Researcher: The target is the bacterial galactosamine 6-phosphate isomerase AgaI: MKIEQLDNYEAMSRRGAEILFNEISNNPYANICLATGESPRRMYELLVEMIHVNQLDVSHLTFTKLDEWCGLNAKDDSTCEWFIRHYVLEPLNIKEEQLISFNNEAADTECEAKRIHDLIDMHPIDCCILGLGKNGHLGLNEPADELIPDAHVIQLDELSKHHGMLKGKKVEQGITLGLSELLNAKKILMLISGSGKAEILQRLMSKKVSTALPASFLWLHNDVACLINKEMK

The starting nanobody, numbered sequentially rather than by an antibody scheme, is: QLQLVESGGGLVQPGGSLRLSCEASGFTSDDYNYGWYRQAPGKQRELVAFITSDEARIIADSVKGRFTISRDNAKNTVYLQMNSLRPEDTAIYYCAANLGLRFNDYSYWGKGTPVTVSS

Modeller: All structures and binding outcomes here are computational predictions, and none is an experimental measurement.

Researcher: What does D54Y do? The binder's Asp54, in CDR2, hydrogen-bonds to the backbone of target Val209.

Modeller: It is computed to be strongly unfavorable, leaving the nanobody without a reliable placement. Tyrosine is probably too long to reproduce that close polar contact. The starting sequence remains the working design.

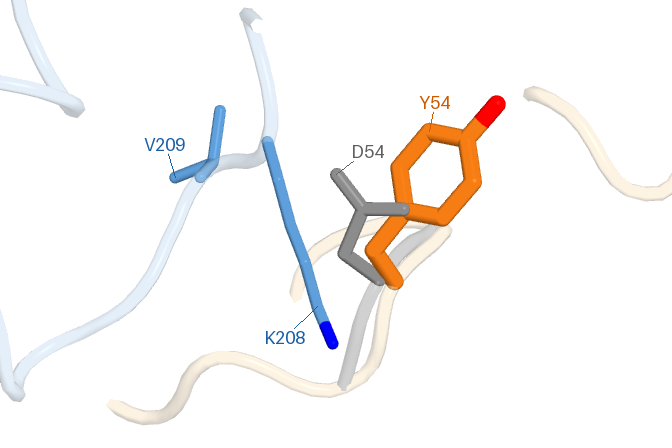
D54Y overlaid on the earlier pose near target Lys208 and Val209, with the old side chain gray, the new one orange and target residues blue. Only one of the repeated predictions is pictured each time, with dashes for its possible hydrogen bonds; the discussion ignores those that don't recur across predictions.

Researcher: And D54W/A56Y? Besides replacing the aspartate, it changes CDR2's Ala56, which sits against target Val209, Ser210 and Phe217.

Modeller: The pair is computed to be very unfavorable, and no dependable complex emerges. Two aromatic rings may crowd a closely fitting loop, though their effects can't be separated here.

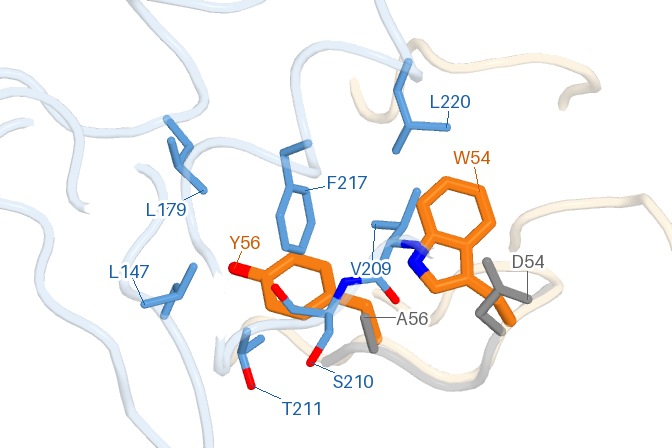
D54W/A56Y overlaid on the earlier pose, with target Val209, Ser210, Phe217 and Leu220.

Researcher: In CDR3, Leu101 only grazes target Leu220, His221 and Asn222. How does L101R fare?

Modeller: This mutation is computed to be favorable and enters the working design. Arg101 just brushes target Leu220, while the binder's Ile58 gains contact with target Ile148 and Leu179. A charged side chain may suit this seemingly exposed position better than a hydrophobic one.

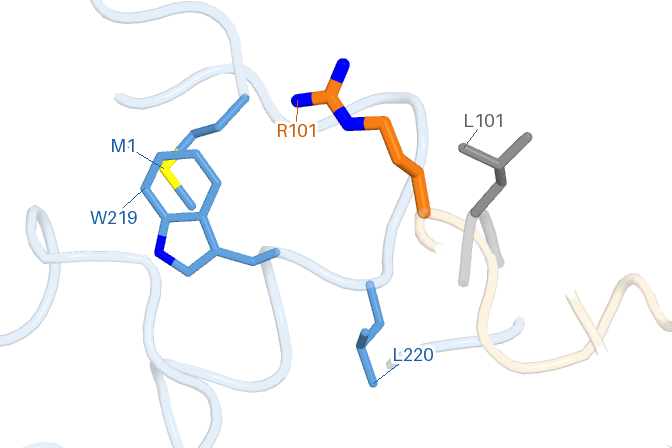
L101R beside target Met1, Trp219 and Leu220.

Researcher: What about G100N/R102T, on either side of it? Gly100 has no consistent partner, and Arg102 rests against target Asn222.

Modeller: Together they are computed to be highly unfavorable, with no trustworthy binding arrangement. The loop might need glycine's backbone freedom, arginine's reach, or both.

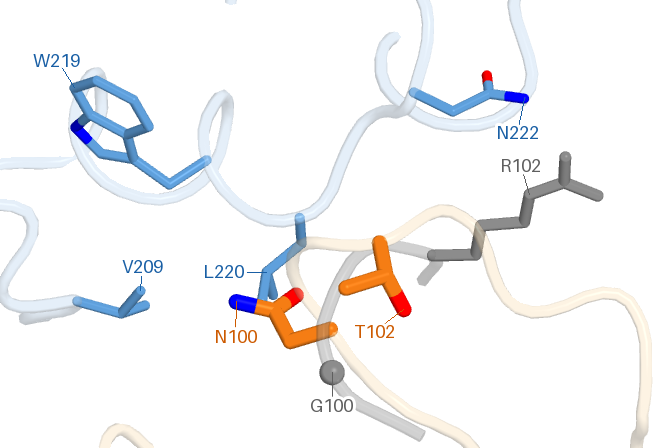
G100N/R102T overlaid on the earlier pose near target Trp219, Leu220 and Asn222.

Researcher: D54N puts an amide where the binder's aspartate bonds to the backbone of target Val209. What follows?

Modeller: It is computed to be unfavorable, although Asn54 keeps the hydrogen bond. Since the shape hardly changes, the negative charge may matter, perhaps through the target's nearby Lys207 and Lys208. That is an inference, as no salt bridge to them appears.

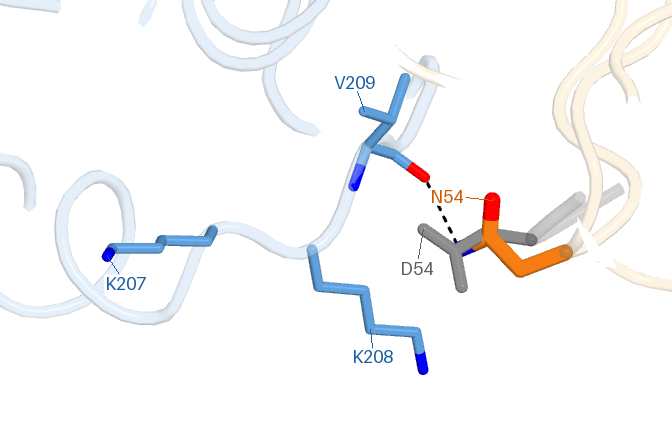
D54N with target Lys207, Lys208 and Val209.

Researcher: What happens with A56H, where the binder's methyl group meets target Val209, Ser210 and Phe217?

Modeller: Histidine there is computed to be strongly unfavorable, and the nanobody's position becomes uncertain. The space that holds a methyl group probably cannot take a ring.

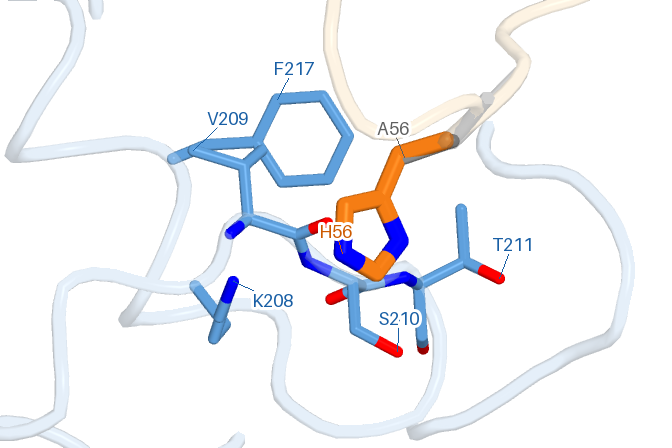
A56H overlaid on the earlier pose beside target Val209, Ser210 and Phe217.

Researcher: Consider I59Y/R101K. CDR2's Ile59 lies against target Glu146 and shares a backbone hydrogen bond with target Leu147, while Arg101 skims target Leu220.

Modeller: The combination is computed to be very unfavorable and yields no convincing pose. Position 59 is more involved in the interface, but this variant alone can't assign responsibility.

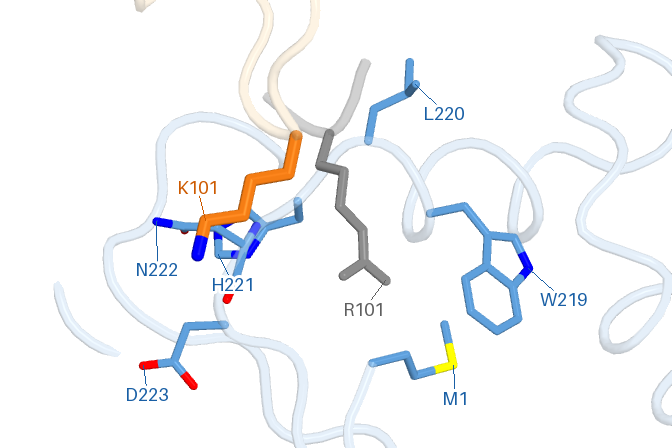
R101K from I59Y/R101K, overlaid on the earlier pose near target Trp219, Leu220 and Asn222.

Researcher: And I59Q alone, at that same contact with target Glu146 and Leu147?

Modeller: It too is computed to be strongly unfavorable, with the docking left unresolved. Glutamine has the same backbone groups, but isoleucine's branched side chain may better hold the extended shape needed to pair with the target.

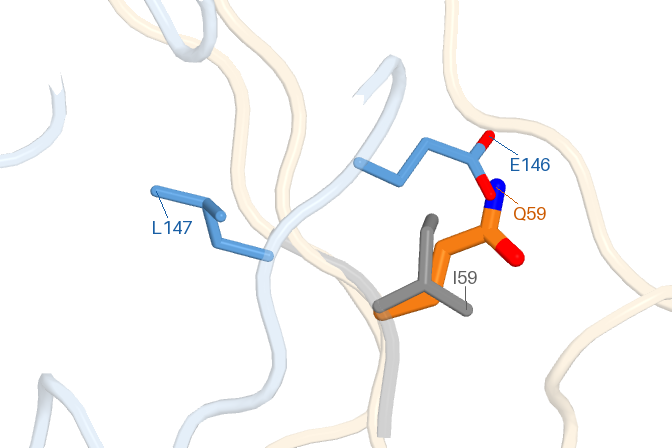
I59Q overlaid on the earlier pose with target Glu146 and Leu147.

Researcher: I58H/I59Q also replaces the binder's Ile58, which nestles among target Leu147, Ile148, Pro149, Leu179 and Phe217. What is predicted?

Modeller: Against the working design, this variant is computed to be highly unfavorable, again without a reliable complex. A polar ring seems poorly suited to that hydrophobic patch, but I59Q is already very costly alone, so histidine's share is unknown.

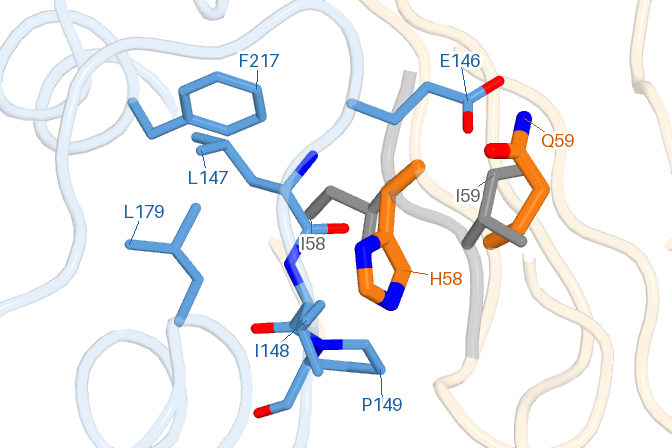
I58H/I59Q overlaid on the earlier pose near target Glu146, Leu147, Pro149 and Phe217.

Researcher: How about R57K/R101K? CDR2's Arg57 forms a salt bridge with target Glu146 and a backbone hydrogen bond with target Leu147. Arg101 has its glancing contact with target Leu220.

Modeller: The two lysines are computed to be favorable, and both join the working design. Lys57 keeps the backbone bond without the salt bridge, and Lys101 lightly touches target Trp219 and Leu220. The binder also loses the Asp54 bond to target Val209 and the Ile58 contact with target Leu179. These contacts don't explain the gain, and neither mutation can be credited alone.

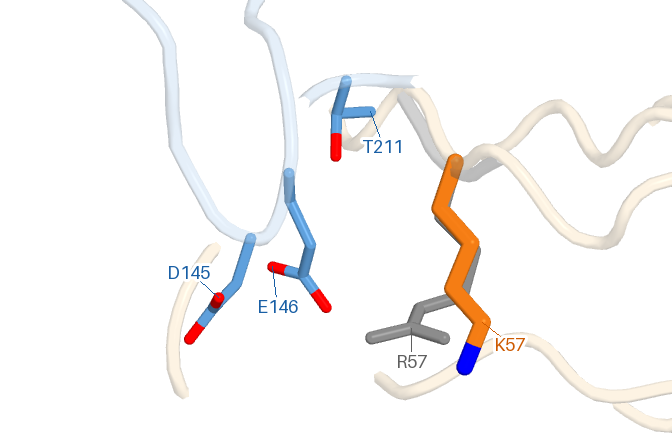
R57K from R57K/R101K, beside target Asp145, Glu146 and Thr211.

Researcher: With Lys101 at the fringe of target Trp219 and Leu220, what does K101I do?

Modeller: It is computed to be strongly unfavorable. Yet Ile101 settles against target Asn222 and forms a backbone hydrogen bond with it, and the binder's Asp54 regains its bond to target Val209. The added contacts don't account for the result. As with leucine earlier, a hydrophobic side chain may suit this position less well than a long, positively charged one.

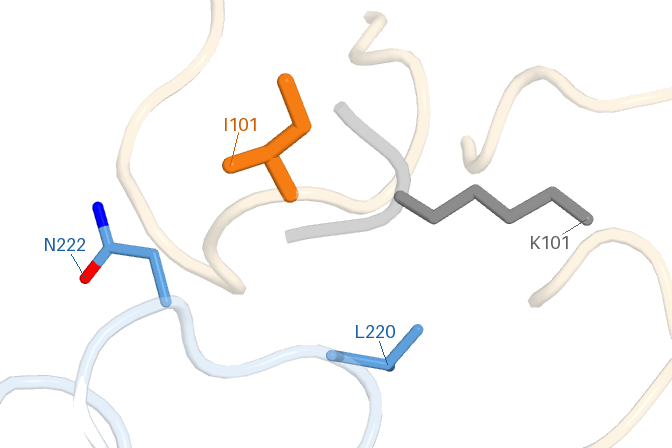
K101I near target Leu220 and Asn222, with the old binder overlaid on the new pose.

Researcher: The binder's Arg102 now hydrogen-bonds to the backbone of target His221 and leans on target Asn222. What about R102D?

Modeller: Reversing the charge is computed to be very unfavorable, and no clear binding mode remains. Aspartate is much shorter and cannot donate arginine's hydrogen bonds, so reach, bonding or charge could each be responsible.

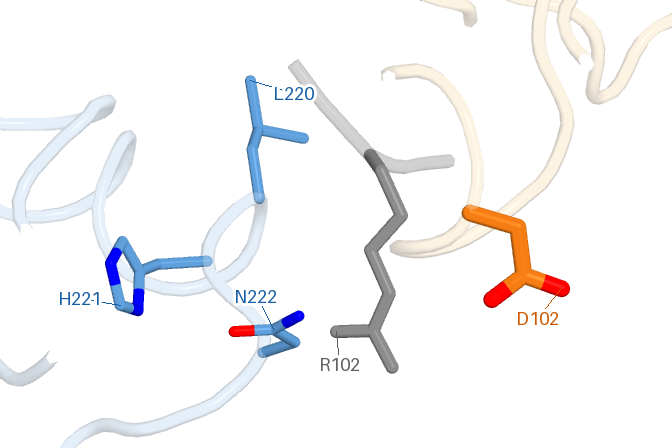
R102D overlaid on the earlier pose with target Leu220, His221 and Asn222.

Researcher: And I58L? The binder's Ile58 currently contacts target Leu147, Ile148, Pro149 and Phe217.

Modeller: Leucine is computed to be favorable and is carried into the working design. It touches target Leu147, Pro149 and Phe217, but not Ile148. Elsewhere, the binder's Asp54 recovers its bond to target Val209, and its Asn104 comes against target Asn184. Moving the side chain's branch point may let both loops seat better while keeping the patch covered.

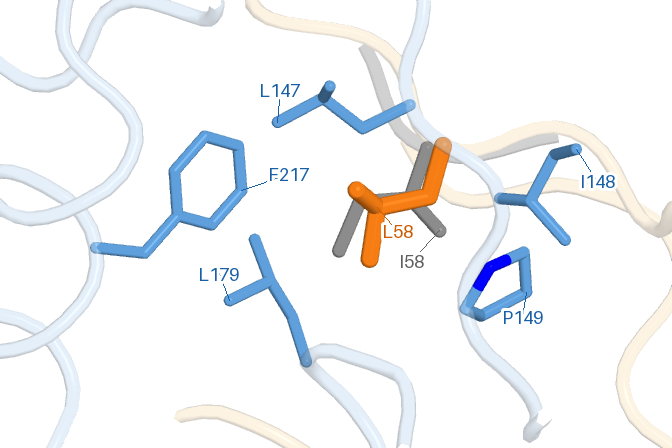
I58L among target Leu147, Ile148, Pro149, Leu179 and Phe217.

Researcher: L58D/F103Y changes that leucine along with CDR3's Phe103, which lies on target Ser180 and Leu183 and pairs its backbone with target Leu220. How does it compare?

Modeller: The double mutation is computed to be highly unfavorable, with no credible placement. Burying a charge against target Leu147, Pro149 and Phe217 is probably costly. The tyrosine's hydroxyl could also interfere, but its effect isn't isolated.

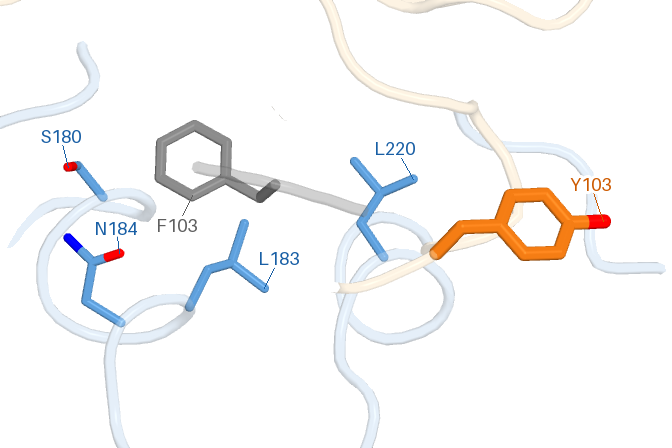
F103Y from L58D/F103Y, overlaid on the earlier pose near target Ser180, Leu183, Asn184 and Leu220.

Researcher: What does I59Y do by itself, with the binder's Ile59 still meeting target Glu146 and Leu147?

Modeller: It is computed to be unfavorable. Tyr59 retains both the packing and the backbone bond, so the contacts offer no explanation. Taken with glutamine, it suggests a preference for a compact, branched hydrophobic side chain. The pose survives here, unlike with I59Y/R101K, so the neighboring residues may affect how well tyrosine is tolerated.

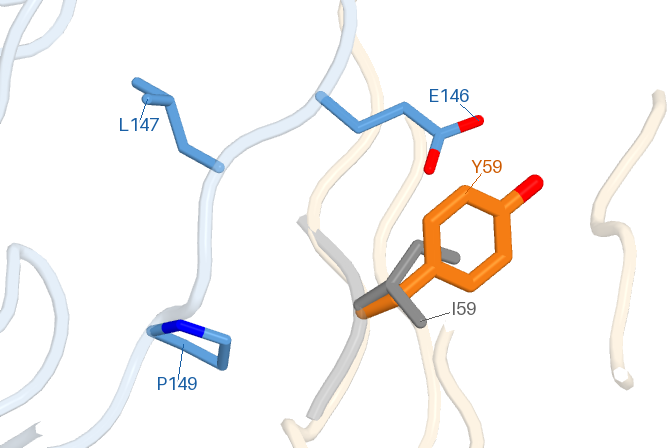
I59Y beside target Glu146, Leu147 and Pro149.

Researcher: And L58V, where the binder's leucine covers target Leu147, Pro149 and Phe217?

Modeller: Valine is computed to be unfavorable. It keeps those partners and adds target Ile148, while the binder's Asn104 loses its packing against target Asn184. That resembles the isoleucine pattern, so branching right next to the backbone may fit this patch less well.

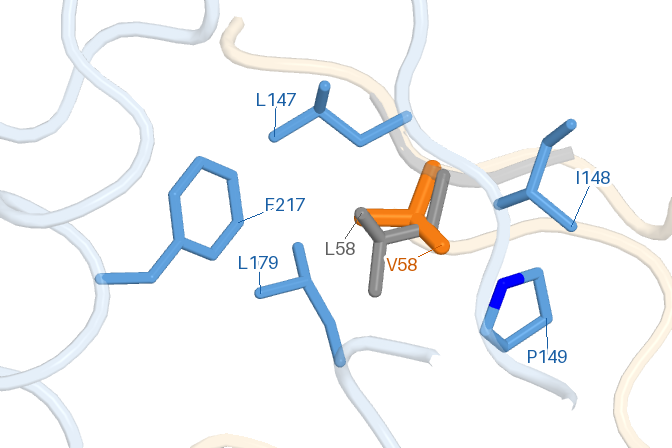
L58V among target Leu147, Ile148, Pro149 and Phe217.

Researcher: What about A56L, at the binder alanine tucked against target Val209, Ser210 and Phe217?

Modeller: This variant is computed to be strongly unfavorable and has no well-defined pose. Since hydrophobic leucine fares as poorly as polar histidine, size is the likely problem, which also fits the variant containing A56Y.

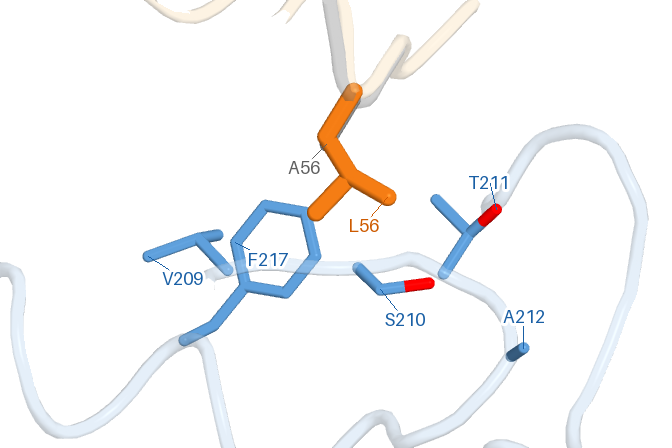
A56L overlaid on the earlier pose near target Val209, Ser210, Thr211 and Phe217.

Researcher: Which design ranks best overall?

Modeller: The working design carrying R57K/I58L/L101K relative to the start. It is computed to be far more favorable than the starting nanobody, and its interface is confidently predicted. Its sequence is: QLQLVESGGGLVQPGGSLRLSCEASGFTSDDYNYGWYRQAPGKQRELVAFITSDEAKLIADSVKGRFTISRDNAKNTVYLQMNSLRPEDTAIYYCAANLGKRFNDYSYWGKGTPVTVSS

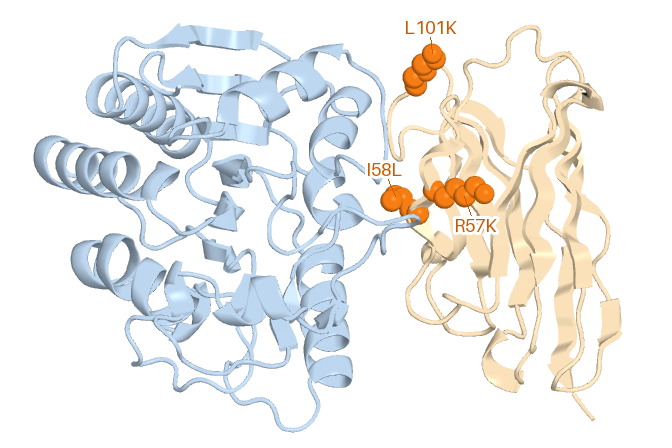
The whole final complex, with the target pale blue, the binder pale orange and the side chains of R57K/I58L/L101K as orange spheres.

Researcher: So what does this target want from a binder?

Modeller: The predictions favor a closely fitting CDR2. That means aspartate at 54 by the backbone of target Val209, a small alanine at 56, and leucine at 58 on the hydrophobic patch of target Leu147, Pro149 and Phe217. Binder positions 57 and 59 pair with the backbone of target Leu147. Isoleucine is preferred at 59, and lysine serves at 57 without a salt bridge.

In CDR3, they favor lysine or arginine at 101 and keeping Arg102, although its contacts vary and aren't evident in the final complex. Phe103 supplies aromatic packing against target Ser180 and Leu183 and a backbone bond to target Leu220, but neither it nor Gly100 is changed alone. The binder's Leu47, Phe50 and Asn104 meet target Pro149, Leu220 and Asn184 respectively, with alternatives untested.

The predictions argue against bulk at 54 or 56, a neutral amide at 54, glutamine or tyrosine at 59, hydrophobic residues at 101, aspartate at 102 and, less certainly, polar residues at 58. They also caution against judging by added contacts, since a variant can gain hydrogen bonds and still be predicted to bind much less well.